Client: The target is a bacterial protein containing a sigma-70 region 4 type 2 domain, and the binder is an antibody Fv, numbered sequentially along each chain.

Target: MRNKAQYSLDCDDGIEYSACQHEPSPQELLERKELFYHLWNALNSLPEVQGVRVEAHLILGKSYTRIAKEQGADRSAVRRSVKRGKTAMKKYLKKVL

Starting design: VH: QVQLQESGPGLVKPSETLSLTCTVSGSSVSYYSYHWVRQPPGKGLEGLGVILRAGYVKYNSALMSRVTISKDNSKSQVSLKMSSLTAADTAVYYCAREENENNLDVWGQGTTVTVSS VL: DIQMTQSPSSLSASLGDRVTISCSASQGAENPLNWYQQKPDGTVKLLIYYTSKLASGVPSRFSGSGSGTDYTLTISSLQPEDIATYYCQQGLNPVYTFGGGTKLEIK

Predicted structure:
Amino acid sequence: MRNKAQYSLDCDDGIEYSACQHEPSPQELLERKELFYHLWNALNSLPEVQGVRVEAHLILGKSYTRIAKEQGADRSAVRRSVKRGKTAMKKYLKKVL
Amino acid sequence: QVQLQESGPGLVKPSETLSLTCTVSGSSVSYYSYHWVRQPPGKGLEGLGVILRAGYVKYNSALMSRVTISKDNSKSQVSLKMSSLTAADTAVYYCAREENENNLDVWGQGTTVTVSS
Amino acid sequence: DIQMTQSPSSLSASLGDRVTISCSASQGAENPLNWYQQKPDGTVKLLIYYTSKLASGVPSRFSGSGSGTDYTLTISSLQPEDIATYYCQQGLNPVYTFGGGTKLEIK
Repeated sequence: MRNKAQYSLDCDDGIEYSACQHEPSPQELLERKELFYHLWNALNSLPEVQGVRVEAHLILGKSYTRIAKEQGADRSAVRRSVKRGKTAMKKYLKKVL
Repeated sequence: QVQLQESGPGLVKPSETLSLTCTVSGSSVSYYSYHWVRQPPGKGLEGLGVILRAGYVKYNSALMSRVTISKDNSKSQVSLKMSSLTAADTAVYYCAREENENNLDVWGQGTTVTVSS
Repeated sequence: DIQMTQSPSSLSASLGDRVTISCSASQGAENPLNWYQQKPDGTVKLLIYYTSKLASGVPSRFSGSGSGTDYTLTISSLQPEDIATYYCQQGLNPVYTFGGGTKLEIK
């Protein structure tokens, strides 16, 4: 369906997120006015620390290493947190799209 | 208790740059989104822009060429800069916090800015 | 941008009256519509969020309802401290937009 095909959070995190080529990026979704509010609500649904990490990675394009350095956190913890956040957002977006 | 306090000059001249600061106490500024909202005399509320938890900024499209919003986590401050001021920019300026329910749950008391020669 | 149309622009009512203020959005579905009270001194506080949920400390005489593009704020029994201007705000898409306001006065 058109709305479901317009974005994806399914990319393998072992490769930088920008390698996903089939659906619009989270940044592209924020730029599309008709879809921005669903992505905004999904981001707002995340717990505080997880939300900051997901926003930094998916919206601002920061690496897990850079996020970990900025937060004084372990890189693996940041990576797991972002993966859990992406899963939660995907679940949210399937319910509203 | 979370409190927001706007500060800055009350009187500025046309063509100058307005610089306002919102100081946040009782909460980390890192985990919330912050909005700037203004109200010209006798008029309604107008959103100027929002800075997200991680620092992404979205601006009111009519004003985006003149407005800059930034956040300093170490000082617990959110800032507004607005260039090329005119009399139409005279207003009460508020900062407000958005937690995660698409609403502005905590507001500052507002600071009056008058743009006059 | 989502435009918010609020009516009436001003309203005068007696103590104890039931007061209803309307707000409509130019577009959007499933709008988590919010209401704010601005006191005469300029103080703004959240009254109602997500259409019908009372913010902390808000008296139960305030209620909200609506769906789609049409929403209402109701004060069941008007009190003197309710003198204020009321604003609705669309929760769909930042930068959030507000209705034009309803100035409420007591006769």

How does it sit?

Consultant: It lies across a mostly helical surface. The heavy-chain loops reach target W40, N41, N44 and the stretch from E48 to L60, while light-chain CDR-L3 meets target F36, Y37 and W40. All structures and outcomes here are computed, so experiments could show something different.

Client: Heavy-chain R53 hydrogen-bonds to the target's L43 and L46 backbone and forms a salt bridge with its E55; heavy-chain G55 grazes target L60. Is the R53L/G55I candidate a stronger binder?

Consultant: No, it is predicted to be weaker, with no reliable placement. Leucine cannot make arginine's side-chain bonds, and isoleucine may strain a turn that suits glycine.

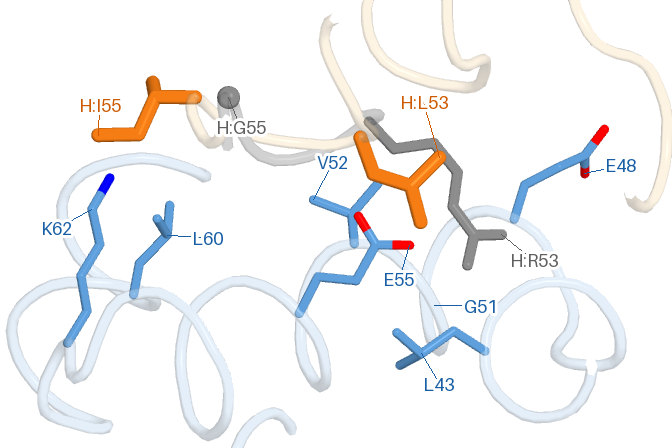
Heavy-chain R53L/G55I overlaid on the earlier pose near target L43, E55 and L60, with old side chains gray, new ones orange and target residues blue. Each close-up shows one of several predicted models, with close polar atoms joined by dashes; the discussion ignores those that don't recur across predictions.

Client: Heavy-chain Y31 rests against target E48, V49 and V52, and light-chain N93 against target F36. What is your verdict on Y31F/N93L?

Consultant: Neutral; predicted binding is flat. F31 keeps E48 and V49, L93 moves to target Y37, and heavy-chain Y32 loses its hydrogen bond to target E48. The tyrosine hydroxyl at 31 seems dispensable.

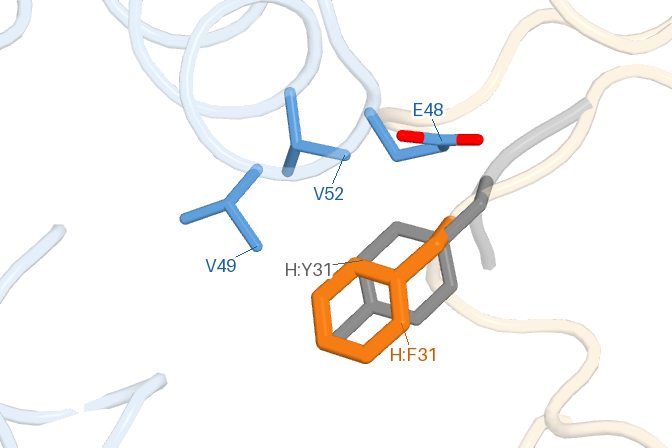
Heavy-chain Y31F beside target E48, V49 and V52.

Client: Heavy-chain N102 hydrogen-bonds to target N41 and N44. Suppose heavy-chain Y31L/N102H were introduced, changing that same tyrosine too?

Consultant: The model expects little change. L31 touches only E48, and H102 bonds only to N41. New backbone bonds from heavy-chain G55 and Y56 to target E55 may offset those losses.

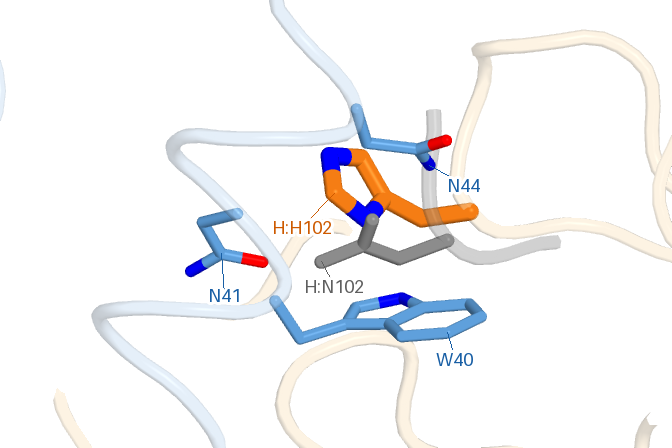
Heavy-chain N102H with target W40, N41 and N44.

Client: Heavy-chain A54 nestles against target E55 and A56, its backbone bonding to E55; heavy-chain N100 brushes target N44. Is A54V/N100R an upgrade or a downgrade?

Consultant: A predicted downgrade, without a trustworthy pose. Branched valine may crowd alanine's tight space, though the arginine could also be responsible.

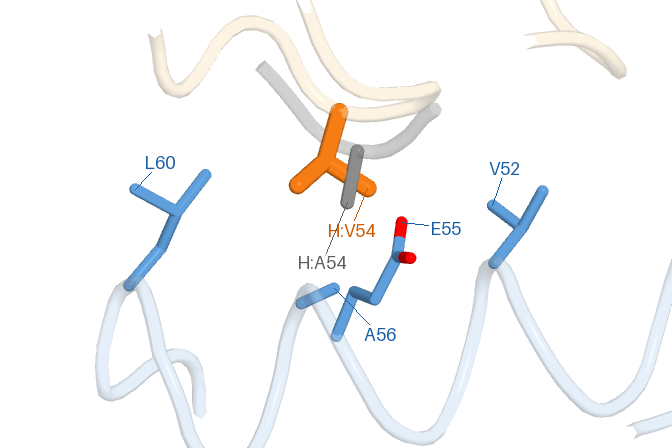
Heavy-chain A54V near target V52, E55 and A56.

Client: Heavy-chain S30 only skims target V52. Good or bad for binding: S30G/A54D, which also replaces that snug alanine?

Consultant: Very bad in the prediction, and the binder's position is uncertain. Aspartate would put a negative charge beside target E55, while glycine may loosen CDR-H1. Both candidates that enlarge A54 suffer, though neither changes it alone.

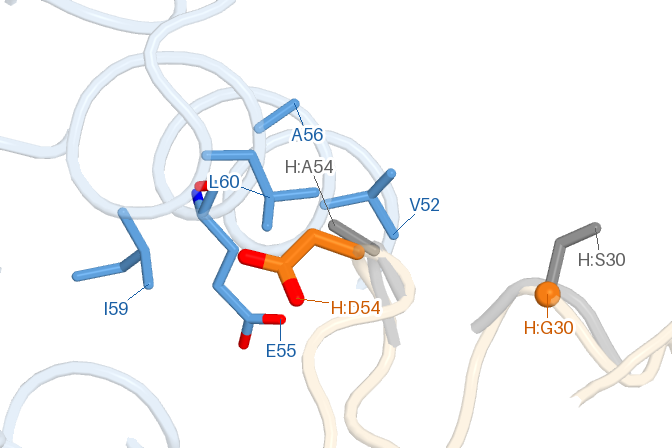
Heavy-chain S30G/A54D overlaid on the earlier pose near target V52, E55 and A56.

Client: Take heavy-chain R53, with its bonds to target L43, L46 and E55, and G55, beside target L60. Is R53G/G55A a stronger binder?

Consultant: No, it is predicted to be far weaker, with no dependable pose. Removing arginine's side chain plausibly removes an anchor, but both R53 candidates also replace G55, so the causes cannot be separated.

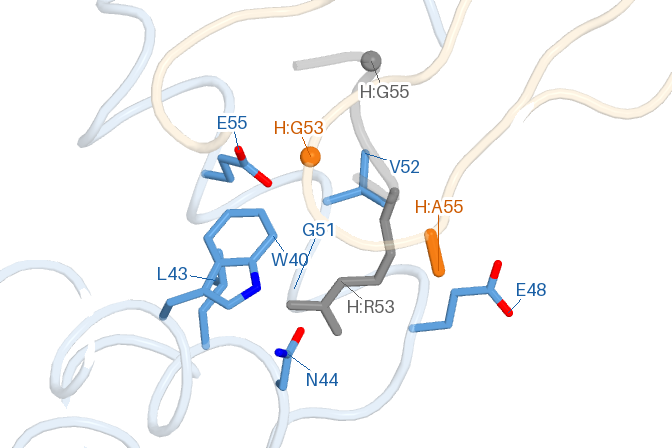
Heavy-chain R53G/G55A near target L43, V52 and E55.

Client: Heavy-chain K58 lies against target F36; light-chain T51 has no lasting contact. What verdict would you give K58Y/T51A?

Consultant: Favourable; predicted binding goes up, making this the running best. Y58 still meets F36, and a ring may suit that aromatic neighbour better than a charged lysine. A51 stays off the target, while heavy-chain N100 gains a bond to the target's S45 backbone. Neither swap is tested alone.

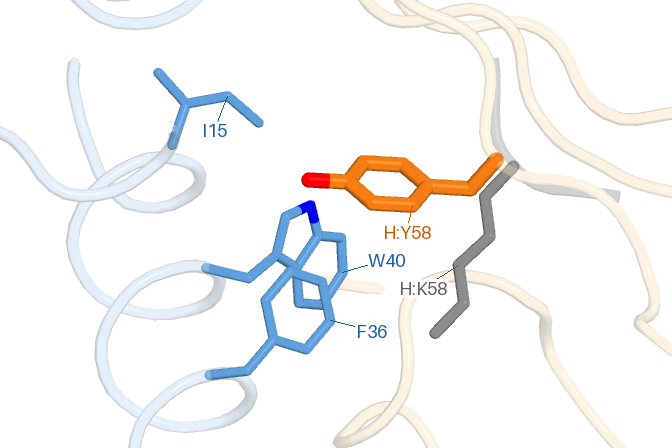
Heavy-chain K58Y near target F36 and W40.

Client: Light-chain E30 makes no consistent contact, and light-chain L92 leans on target Y37. What would E30Y/L92F do?

Consultant: Binding is expected to improve, and both swaps join the running best. Y30 reaches target H38. F92 spans target Y37, H38 and N41, its backbone bonding to N41. The two rings probably cover more of this helix.

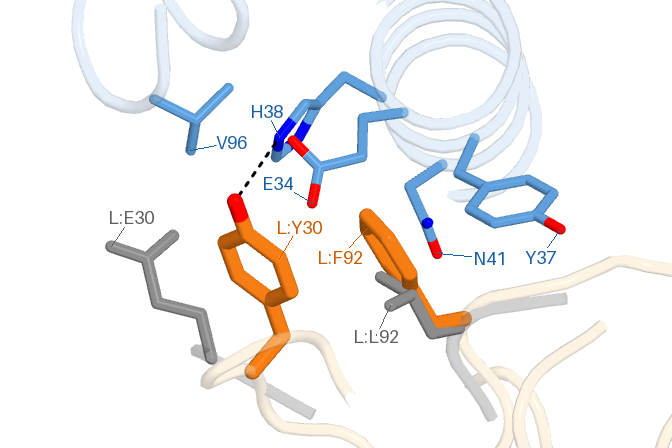
Light-chain E30Y/L92F with target E34, Y37, H38 and N41.

Client: Heavy-chain Y31 still covers target E48, V49 and V52, and heavy-chain N100 now bonds to the target's L46 backbone. Is Y31R/N100T an upgrade or a downgrade?

Consultant: A large predicted downgrade. R31 hardly reaches E48, and T100 merely brushes target N44. The binder shifts, breaking the R53 salt bridge and Y58's contact with F36. Despite the nearby glutamate, position 31 may need nonpolar packing more than charge; the lost N100 bond could matter too.

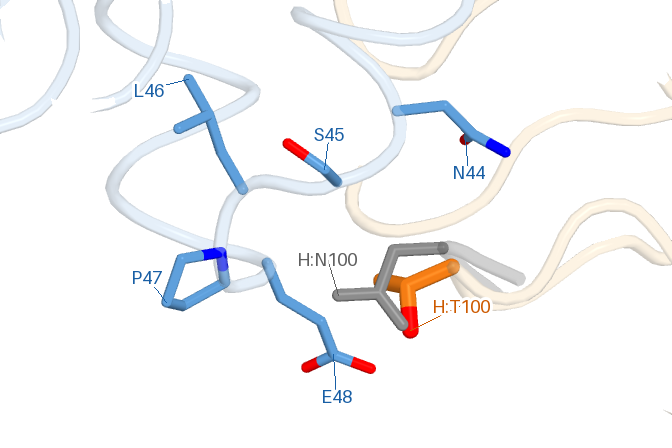
Heavy-chain N100T near target N44, S45 and L46.

Client: Light-chain P32 just grazes target N41. Good or bad: P32Q?

Consultant: Good, the model says, and it enters the running best. Q32 hydrogen-bonds to N41, and light-chain Y30 gains a bond to target E34. Glutamine offers a reach and an amide that proline lacks, which likely explains the gain.

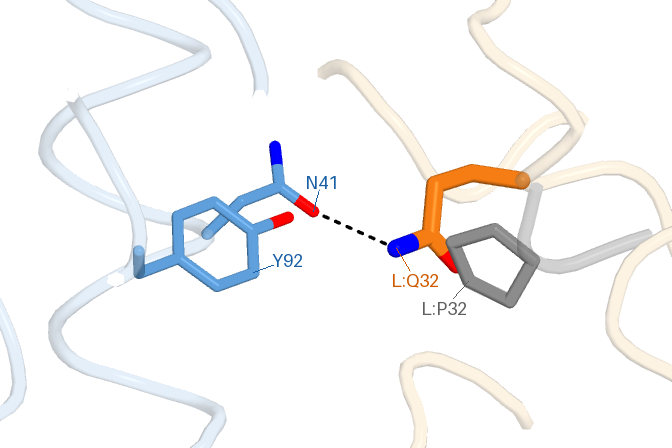
Light-chain P32Q with target N41 and Y92.

Client: Light-chain N93 now touches and hydrogen-bonds to target Y37. Is N93Q a stronger binder?

Consultant: No, it is predicted to bind about as well, so N93 stays. The longer glutamine keeps the packing but drops the bond, suggesting that bond contributes little.

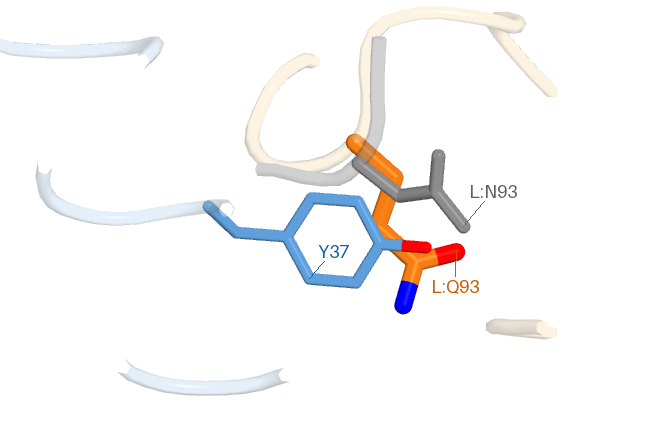
Light-chain N93Q beside target Y37.

Client: Heavy-chain Y59 has no regular target contact, while light-chain F92 spans target Y37, H38 and N41. What is your verdict on Y59W/F92I?

Consultant: Unfavourable; predicted binding drops sharply. W59 remains out of contact, I92 keeps only Y37, and light-chain N93 and P94 lose interactions with that tyrosine. Isoleucine probably cannot replace the broad ring, although an indirect effect of W59 is possible.

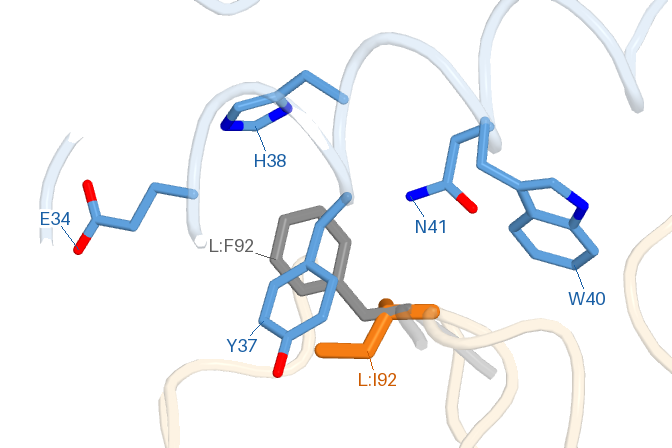
Light-chain F92I near target Y37, H38 and N41.

Client: Heavy-chain Y31 sits on target E48, V49 and V52, and heavy-chain Y56 on target I59 and L60. Suppose Y31L/Y56T were introduced?

Consultant: Binding would likely improve, by the model, and this becomes the running best. L31 keeps E48 and V49. T56 touches I59 and bonds to target E55 through both side chain and backbone; heavy-chain G55 adds another backbone bond. These may outweigh the loss of R53's salt bridge and N100's bond to target S45. Y31L appeared earlier in a neutral pair, which points toward threonine without isolating it.

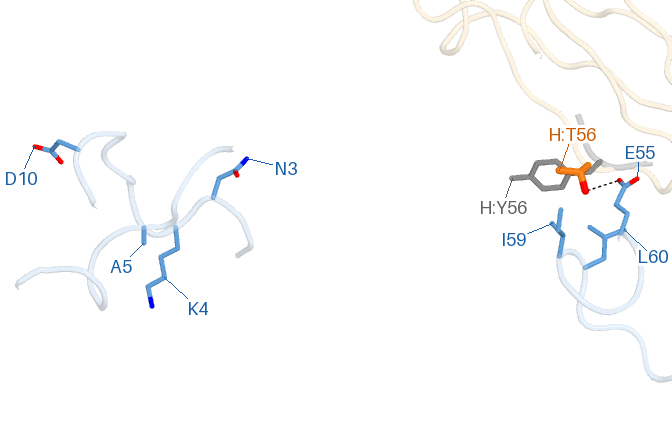
Heavy-chain Y56T with target E55, I59 and L60.

Client: Neither heavy-chain N103 nor light-chain N31 steadily touches the target. Is N103A/N31K an upgrade or a downgrade?

Consultant: Neither; a sideways move in the prediction. Both new residues stay off the target. Heavy-chain Y32 and L52 lose some packing, perhaps balanced by heavy-chain E99 no longer sitting close to the like-charged target E48.

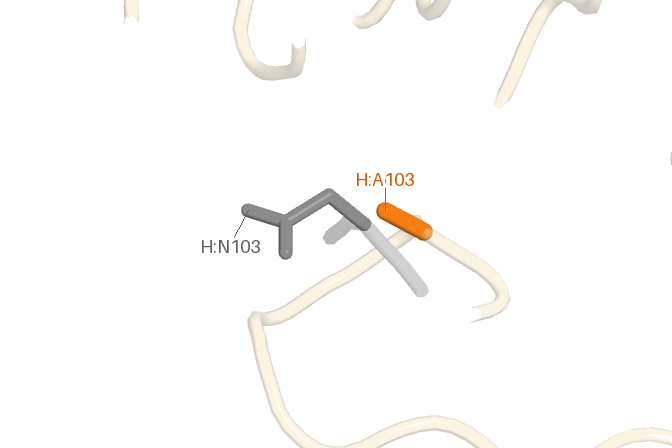
Heavy-chain N103A, with no target residue close enough to draw.

Client: Light-chain F92 covers target Y37 and H38, and its backbone bonds to target N41. Good or bad: F92S?

Consultant: Very bad for predicted binding. Serine scarcely touches target Y37 and W40, and the N41 bond disappears. This lone swap shows that the position matters; together with the isoleucine result, it suggests a large, flat side chain is needed.

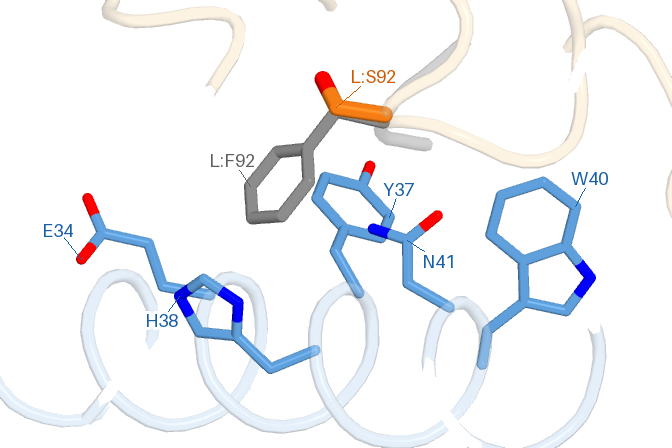
Light-chain F92S near target Y37, H38, W40 and N41.

Client: Which design is best overall?

Consultant: The one carrying heavy-chain Y31L/Y56T/K58Y and light-chain E30Y/P32Q/T51A/L92F. It is predicted to bind far better than the start, with a confidently modelled interface.

Final design: VH: QVQLQESGPGLVKPSETLSLTCTVSGSSVSLYSYHWVRQPPGKGLEGLGVILRAGTVYYNSALMSRVTISKDNSKSQVSLKMSSLTAADTAVYYCAREENENNLDVWGQGTTVTVSS VL: DIQMTQSPSSLSASLGDRVTISCSASQGAYNQLNWYQQKPDGTVKLLIYYASKLASGVPSRFSGSGSGTDYTLTISSLQPEDIATYYCQQGFNPVYTFGGGTKLEIK

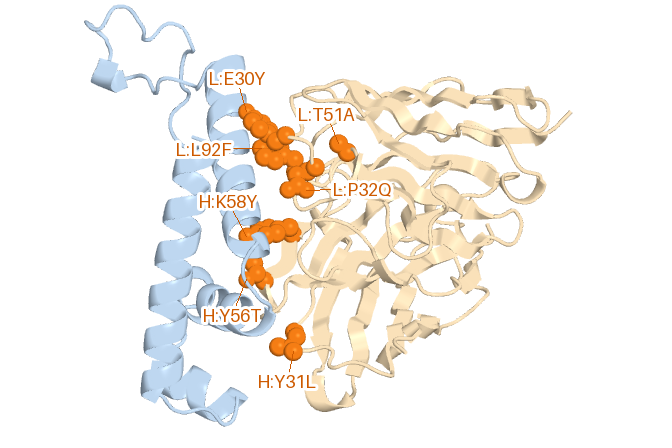
The whole final complex, with the target pale blue, the binder pale orange and side chains that differ from the start as orange spheres.

Client: What does this target want from a binder?

Consultant: The predictions favour aromatic cover over target F36, Y37 and H38, most clearly phenylalanine at light-chain 92, accompanied by tyrosines at light-chain 30 and heavy-chain 58. Target N41 and N44 suit amide partners, namely light-chain Q32 and heavy-chain N102.

In heavy-chain CDR-H2, they favour R53 bonding to the target backbone, followed by compact A54, G55 and T56 surrounding target E55 with hydrogen bonds; the salt bridge itself appears optional. Heavy-chain 31 accepts leucine or an aromatic ring against target E48 and V49.

Avoid shrinking light-chain F92. On the less certain evidence of paired swaps, also avoid replacing heavy-chain R53 or G55, adding bulk or negative charge at heavy-chain 54, and putting arginine at heavy-chain 31.